Designing a minibinder against endoribonuclease YbeY

The target is endoribonuclease YbeY from Cellvibrionales.

Target sequence: MKVPERNKTFNLSMDLQCADPNSYIPNKKMMERWVKVTIETQDLEQSELELVLRIVDELEGAELNNKYRGKTKATNVLSFPFSAVTPEPLPILGDIIVCAPIIEREASAENKNLEAHWAHMVIHGVLHLLGYDHNTSAEAFAMERLEAFILNKLNYPAPY

Starting binder sequence: GLKIEDFKDDEDYIKYSVKEFEIHPFMSFKSKARQLKGLKPALPPEAFEKLLKKLFDAGLIDEIFDKNGNLKYTDEEIKEIDDAAIAQ

Co-folded model of the target and the binder:
């Protein structure tokens, strides 16, 4: 588990794009707190960071998962880290796409609190933007421990 | 990491840059403008113009941007446009 070196203040600019009119969606302030706490676990130098959080229905989710991953079905979270080669560094983390109907279905099927499952999925997406992955057992263990740590700081139960 | 100079030529960078815009279709107008502002002095004028044309033709930037890659409107004007569209 990575221990934060110190509290760092920064300005978060989260562009929340709500494209699912029918599902439960947490309020923006709540989601900004989840994102900010996640970023604060990292030793980043920027004083300003921005990202897009887009919430989609299952149709758009499937279209995006097909276009960018070649899959036939929607998934719960898609992350697009911003890694473009630019003349100067930009304070852009990237995009997180969350499929609200899938999150709701998963929470129901696994008997999880819906808000807690939302928090876990948003945190998971932000960690991917920050360069975490789970391609190996060691990577998965490190990422899952950090997710549980962040959820605990937010007073949510561990998801595992 | 990679720098613009590490690309084989301007055409290679232009293809790369268009692809990067394609995988971030939800990026805000302000963030797109910030990228283009940095790219303009970093590329030969002809290469930058070609990049802009490709982005425009692909629908990755639109009429809210001028021919130099800058937003034509202020932040307040963009907010008014968005608010008017919502209110219909």
């Amino acid at each position: 588990m990575k221990v934060p070196e110190r509290n760092k203040t920064f300005n978060l600019s989260m562009d929340l794009q709500c494209a699912d009119p029918n599902s439960y969606i947490p309020n923006k302030k709540m989601m900004e707190r989840w994102v900010k706490v996640t970023i604060e676990t990292q030793d980043l130098e920027q004083s300003e960071l921005e990202l897009v959080l887009r919430i989609v229905d299952e149709l758009e989710g499937a279209e995006l998962n097909n276009k960018y991953r070649g899959k036939t079905k929607a998934t719960n979270v898609l992350s697009f880290p911003f890694s473009a080669v630019t003349p100067e560094p930009l304070p852009i983390l990237g995009d997180i796409i969350v499929c609200a109907p899938i999150i709701e279905r998963e929470a129901s099927a696994e008997n999880k609190n819906l808000e807690a499952h939302w928090a876990h999925m948003v945190i998971h997406g932000v960690l991917h933007l920050l360069g975490y992955d789970h391609n190996t057992s060691a990577e998965a263990f490190a990422m899952e421990r950090l997710e549980a740590f962040i959820l605990n700081k937010l007073n949510y139960p561990a998801p595992y | 990491g990679l720098k613009i100079e590490d690309f084989k030529d301007d055409e290679d960078y232009i293809k790369y840059s268009v692809k990067e815009f394609e995988i971030h279709p939800f990026m805000s107008f302000k963030s797109k403008a910030r990228q283009l502002k940095g790219l303009k002095p970093a590329l030969p004028p002809e290469a930058f113009e070609k990049l802009l044309k490709k982005l425009f033709d692909a629908g990755l930037i639109d009429e809210i941007f001028d021919k130099n890659g800058n937003l034509k409107y202020t932040d307040e004007e963009i907010k008014e446009i968005d608010d008017a569209a919502i209110a219909q």

Every structure here is computed and every binding outcome is inferred from those structures, with nothing measured.

Engineered into the starting design in the first trial, I4V and E22G are predicted to loosen binding greatly. Binder Ile4 lay against target Pro87, and the backbone of Glu22 hydrogen-bonded to target Tyr68. The variant cannot be placed reliably on the target. Valine shortens a hydrophobic contact and glycine can destabilize the first helix, so either might be responsible.

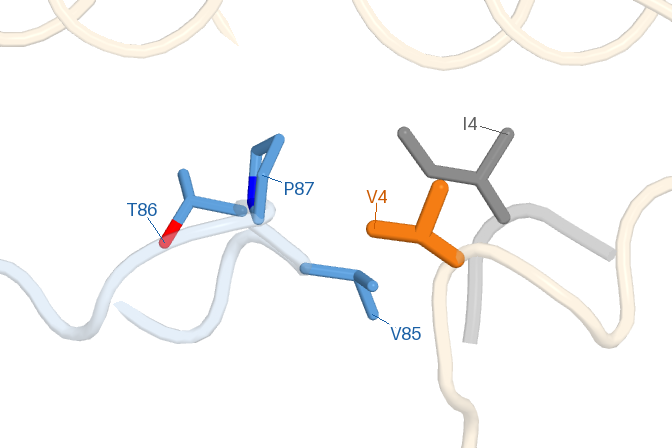
I4V beside target Val85, Thr86 and Pro87, with the old side chain gray, the new one orange and the target's residues blue. Dashes in these pictures mark polar contacts in a single prediction; the text follows the consensus of the predictions, so the two can differ.

Against the starting design, F26D likely loses on binding. From a binder loop, Phe26 rested on target Arg54, Leu64 and Ile97 while its backbone hydrogen-bonded to target Gln17. Aspartate keeps none of this, only grazing target Tyr68 as the binder shifts. A small, charged group seems a poor substitute for a ring on this largely hydrophobic patch.

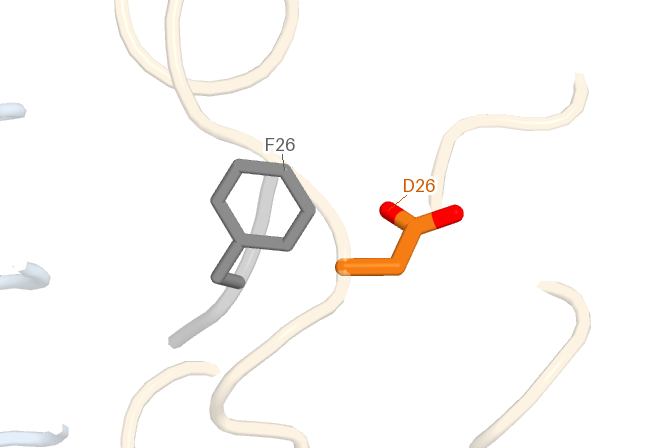
F26D, with the old binder laid onto the new pose and no target residue near enough to draw.

When the binder is modified through L2K, its predicted affinity holds steady. Lysine lies against target Val85 as leucine did, its hydrocarbon stem presumably doing the same job. The starting design is retained.

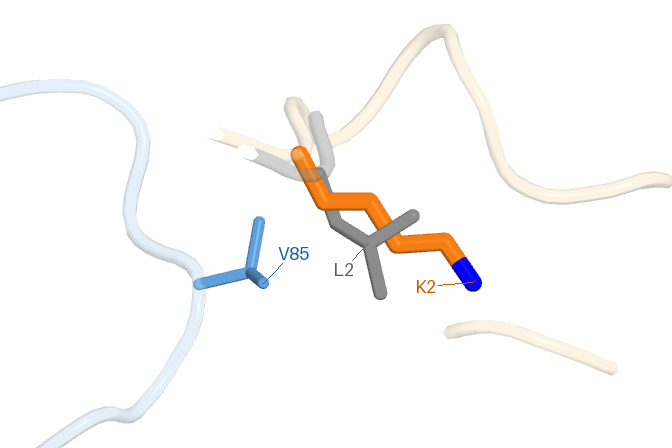
L2K beside target Val85.

For P25K with P45D, the predicted outcome is a gain of affinity. Binder Pro25 only brushed target Tyr68, and Lys25 sits near the like charge of target Lys67, hardly an obvious advantage. Position 45, in the third helix, makes no lasting target contact with either residue. Nearby, however, binder Glu22 gains a salt bridge to target Lys67 and a hydrogen bond to Tyr68, and binder Ile23 meets target Phe80. Replacing a rigid proline may let these neighbors settle, though neither edit is tested alone. Both are carried forward.

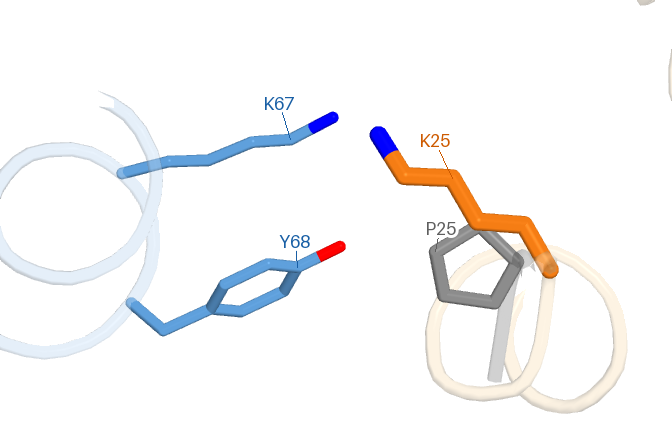
P25K beside target Lys67 and Tyr68.

Engineered into the best design so far, G38A tightens predicted binding. Gly38, in the binder's second helix, scarcely reached target Pro87, whereas alanine's methyl group meets target Thr86 and Leu90. Binder Met27 and Gln35 also gain contacts with target Gly94 and Ile92, respectively. Alanine plausibly fills a small gap while steadying the helix, and the edit is kept.

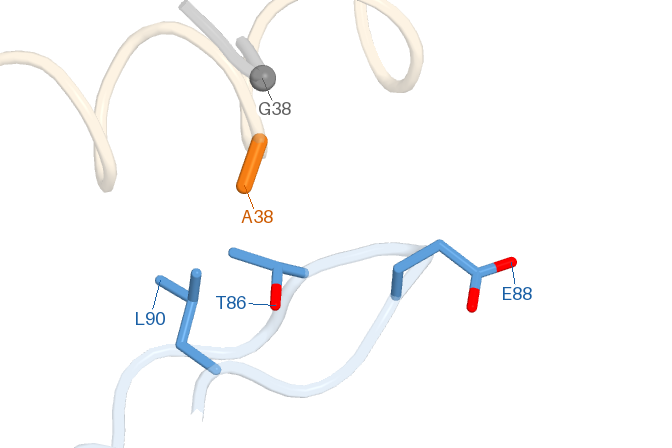
G38A beside target Thr86, Glu88 and Leu90.

Against the best design so far, Q35L with I64A likely ties on binding. In the second helix, leucine preserves Gln35's contacts with target Phe82 and Leu90 and trades Ile92 for Ala84. Loop position 64 has no persistent target contact before or after. Binder Met27 loses its hold on target Phe82, Ile92 and Gly94, which may offset any benefit of a more hydrophobic residue at 35. Neither edit is kept.

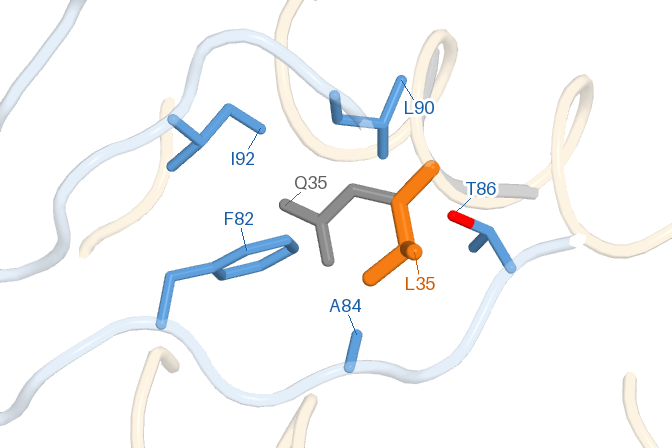
Q35L beside target Phe82, Ala84, Thr86, Leu90 and Ile92.

With M27Q and E80K, the binder's predicted affinity holds steady. Loop residue Met27 lay on target Phe82, Ile92 and Gly94, while glutamine touches target Val52 and hydrogen-bonds to Asp95. This looks like an even exchange of nonpolar contact for polar contact. Binder position 80, in the fourth helix, stays off the interface, and the pair is set aside.

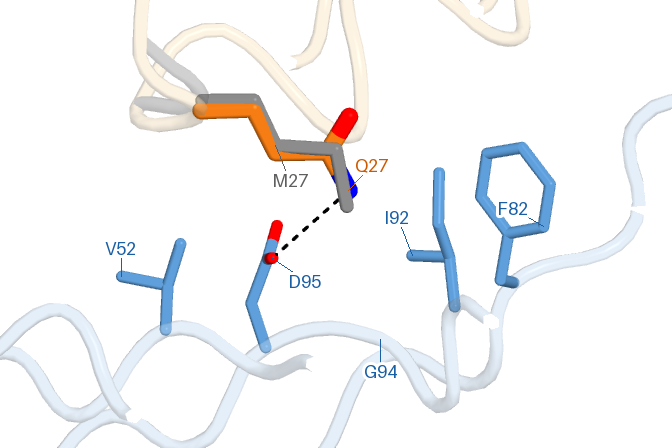
M27Q beside target Val52, Phe82, Ile92, Gly94 and Asp95.

For F48Y, the predicted outcome is a large loss of affinity. Neither ring engages the target from this position in the third helix, yet binder Met27, Gln35 and Ala38 lose their contacts with target Gly94, Ile92 and Thr86, respectively. The added hydroxyl may disturb the binder's own packing and so shift its binding face.

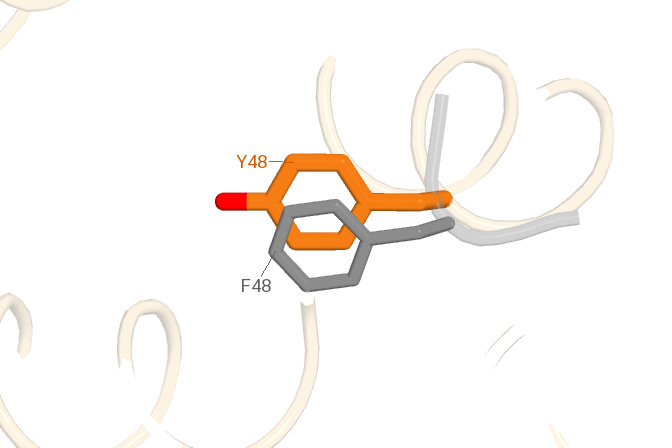
F48Y, with no target residue near enough to draw.

Engineered into the best design so far, E22L and R34A loosen predicted binding. Leucine at 22 retains the backbone hydrogen bond to target Tyr68, which needs no particular side chain. Arg34, in the binder's second helix, formed a salt bridge with target Glu50 and lay along Leu90, but alanine hardly reaches Leu90 and cannot pair with a charge. The lost bridge is a likely cause, although the trial does not separate the edits.

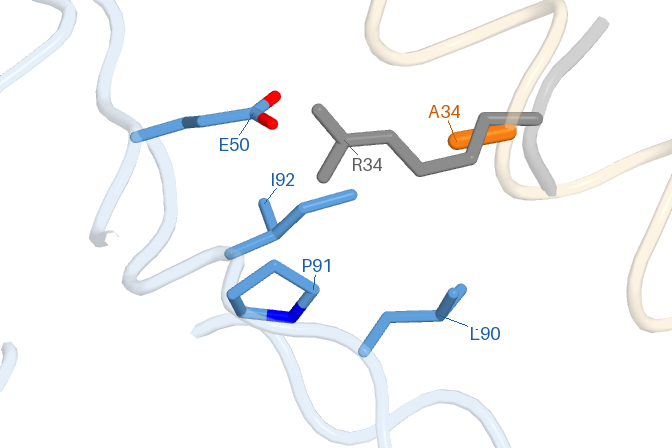
R34A beside target Glu50, Leu90, Pro91 and Ile92.

Against the best design so far, Y13I with E20Y likely loses heavily on binding. Both positions lie in the first helix. Binder Tyr13 touched target Val85 and hydrogen-bonded to its backbone, while isoleucine, lacking a hydroxyl, makes only glancing contact. Binder Glu20 hydrogen-bonded to the backbone of target Ser83 and Ala84, while tyrosine merely leans on Phe82 and Ala84. The exposed backbone of this target loop appears to need well-placed polar partners.

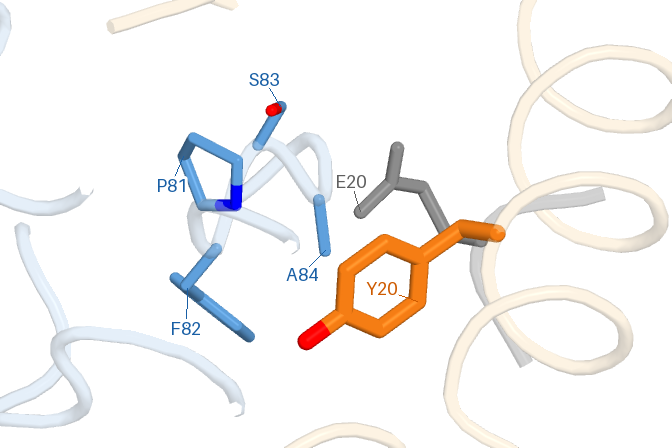
E20Y beside target Pro81, Phe82, Ser83 and Ala84.

When the binder is modified through F26Q, its predicted affinity falls. Glutamine keeps the backbone hydrogen bond to target Gln17 and the contact with Arg54, but gives up Leu64 and Ile97. Both polar replacements for binder Phe26 lose these hydrophobic partners, which suggests that covering them is an important part of the ring's contribution.

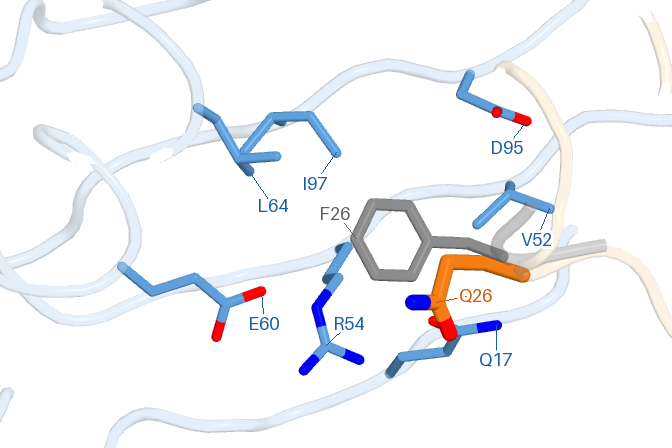
F26Q beside target Gln17, Val52, Arg54, Glu60, Leu64, Asp95 and Ile97.

For E20Y with M27K, the predicted outcome is a loss of affinity. Binder Tyr20 touches target Ser83 and Ala84 but again lacks glutamate's hydrogen bonds to their backbone. Lys27 retains only target Ile92 among methionine's partners. Two setbacks containing E20Y argue for keeping glutamate, though a second edit accompanies it each time.

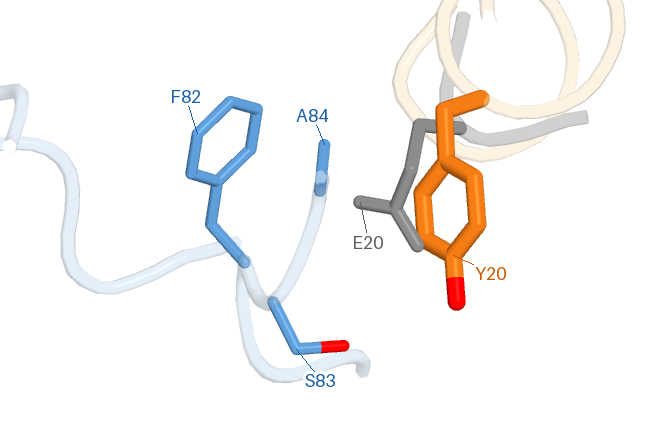
E20Y beside target Phe82, Ser83 and Ala84.

Engineered into the best design so far, M27Q and D82F tighten predicted binding. Where Met27 packed against the target, glutamine now only skims target Val52, Phe82, Ile92 and Asp95. Binder position 82, in the fourth helix, forms no stable target contact as aspartate or phenylalanine. Binder Leu2 gains contact with target Val85 and His24 with target Asp95, while Ala38 loses target Thr86 and Leu90. These shifts do not clearly explain the gain. The earlier tie involving M27Q hints at a role for D82F, but that trial also contained E80K, so credit stays with the pair. Both are carried forward.

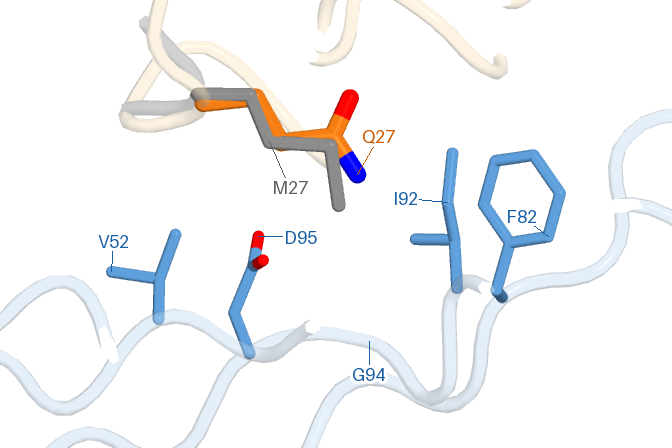
M27Q beside target Val52, Phe82, Ile92, Gly94 and Asp95.

Against the best design so far, F7L with Y16K likely loses badly on binding. Binder Phe7, in the opening loop, and Tyr16, in the first helix, both pressed on target Val85, and Tyr16 also hydrogen-bonded to the backbone of target Ser83. The variant has no dependable bound structure. Removing two rings together may dismantle the hydrophobic cradle around that valine.

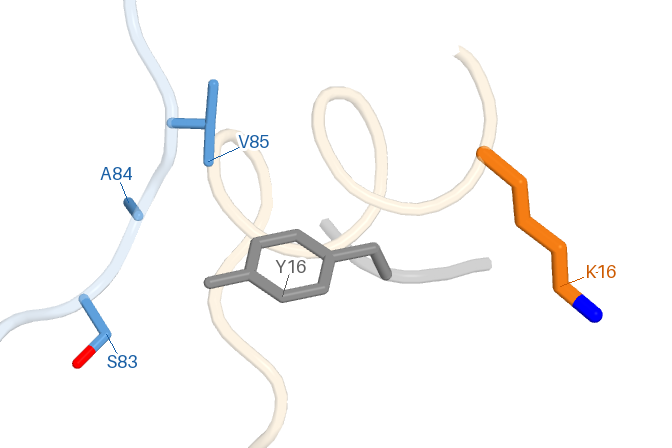
Y16K beside target Ser83, Ala84 and Val85, with the variant laid onto the earlier design's pose.

With F56M and E80K, the binder's predicted affinity falls sharply. Neither position, in the third and fourth helices respectively, holds a target contact before or after. Binder Arg34 loses a salt bridge to target Glu48, which seems too little to explain so large a drop. Since E80K appeared earlier in a tie, poorer internal packing without Phe56 is a possible, unproven cause.

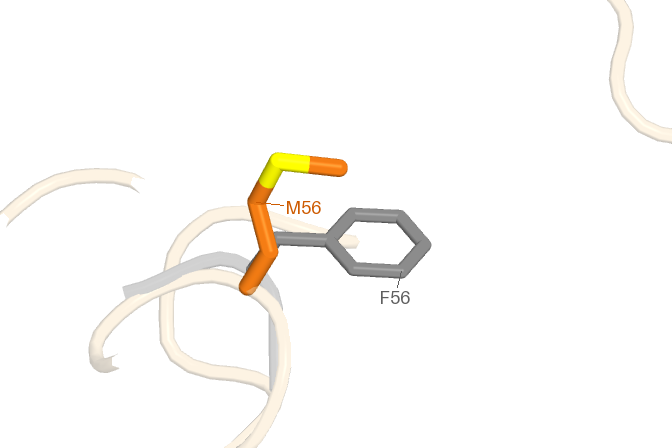
F56M, with no target residue near enough to draw.

For Q35L with K40M, the predicted outcome is a large loss of affinity. Binder Gln35 lay against target Phe82, Leu90 and Ile92, while Lys40, in the same helix, had no regular partner on the target. No convincing complex emerges, so there are no new contacts to explain the loss. Q35L was tolerated earlier, but both its companion edit and the surrounding design differ here, so K40M cannot simply be blamed.

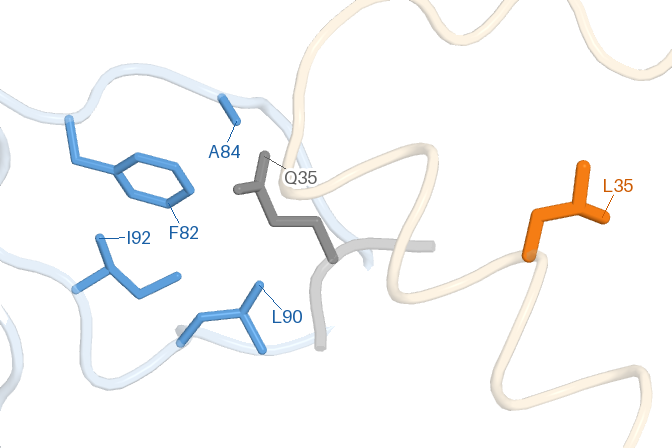
Q35L beside target Phe82, Ala84, Leu90 and Ile92, with the variant laid onto the earlier design's pose.

Engineered alone into the best design so far, I64A loosens predicted binding. This loop position stays clear of the target, although binder Arg34 again loses its bridge to target Glu48 and Tyr16 gains contact with target Ser83. The effect is presumably indirect. The earlier tie containing I64A involved Q35L and a different parent design, and so was no assurance that alanine would be harmless here.

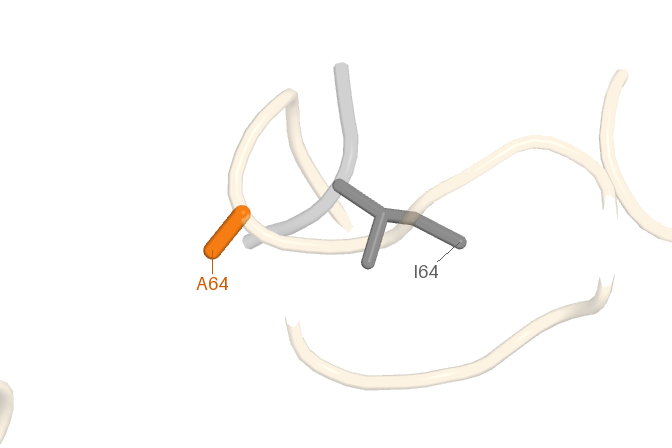
I64A, with no target residue near enough to draw.

The best design overall carries P25K, M27Q, G38A, P45D and D82F. It is predicted to bind far better than the starting design, and its interface is modelled with confidence.

Final binder sequence: GLKIEDFKDDEDYIKYSVKEFEIHKFQSFKSKARQLKALKPALPDEAFEKLLKKLFDAGLIDEIFDKNGNLKYTDEEIKEIFDAAIAQ

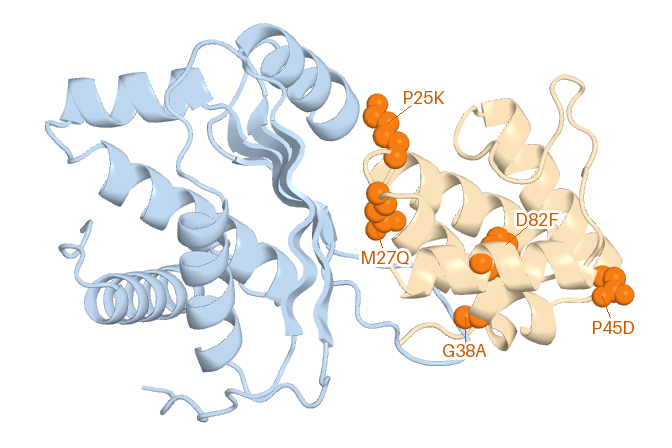
The final complex, with the target pale blue, the binder pale orange and the side chains that differ from the start as orange spheres.

The predictions favor a binder that surrounds target Val85 with aromatic rings, here Phe7, Tyr13 and Tyr16, and offers hydrogen bonds to the target backbone from Ser83 to Val85, here through the two tyrosines and Glu20. They favor a large hydrophobic ring at binder position 26 to cover target Leu64 and Ile97, and arginine at 34 to pair with target Glu48 and Glu50. Binder His24, never varied, lies on target Phe80 and Phe82 and hydrogen-bonds to Asp95, while Glu22 complements target Lys67. Alanine is preferred to glycine at binder position 38, and positions 2 and 27 allow some latitude.

The predictions disfavor polar residues at 26 and edit pairs that strip away the rings around target Val85, the hydrogen bonds to its loop or the arginine salt bridge. They also favor preserving binder Phe48, Ile64 and probably Phe56, which have no steady contact with the target but may support the residues that do.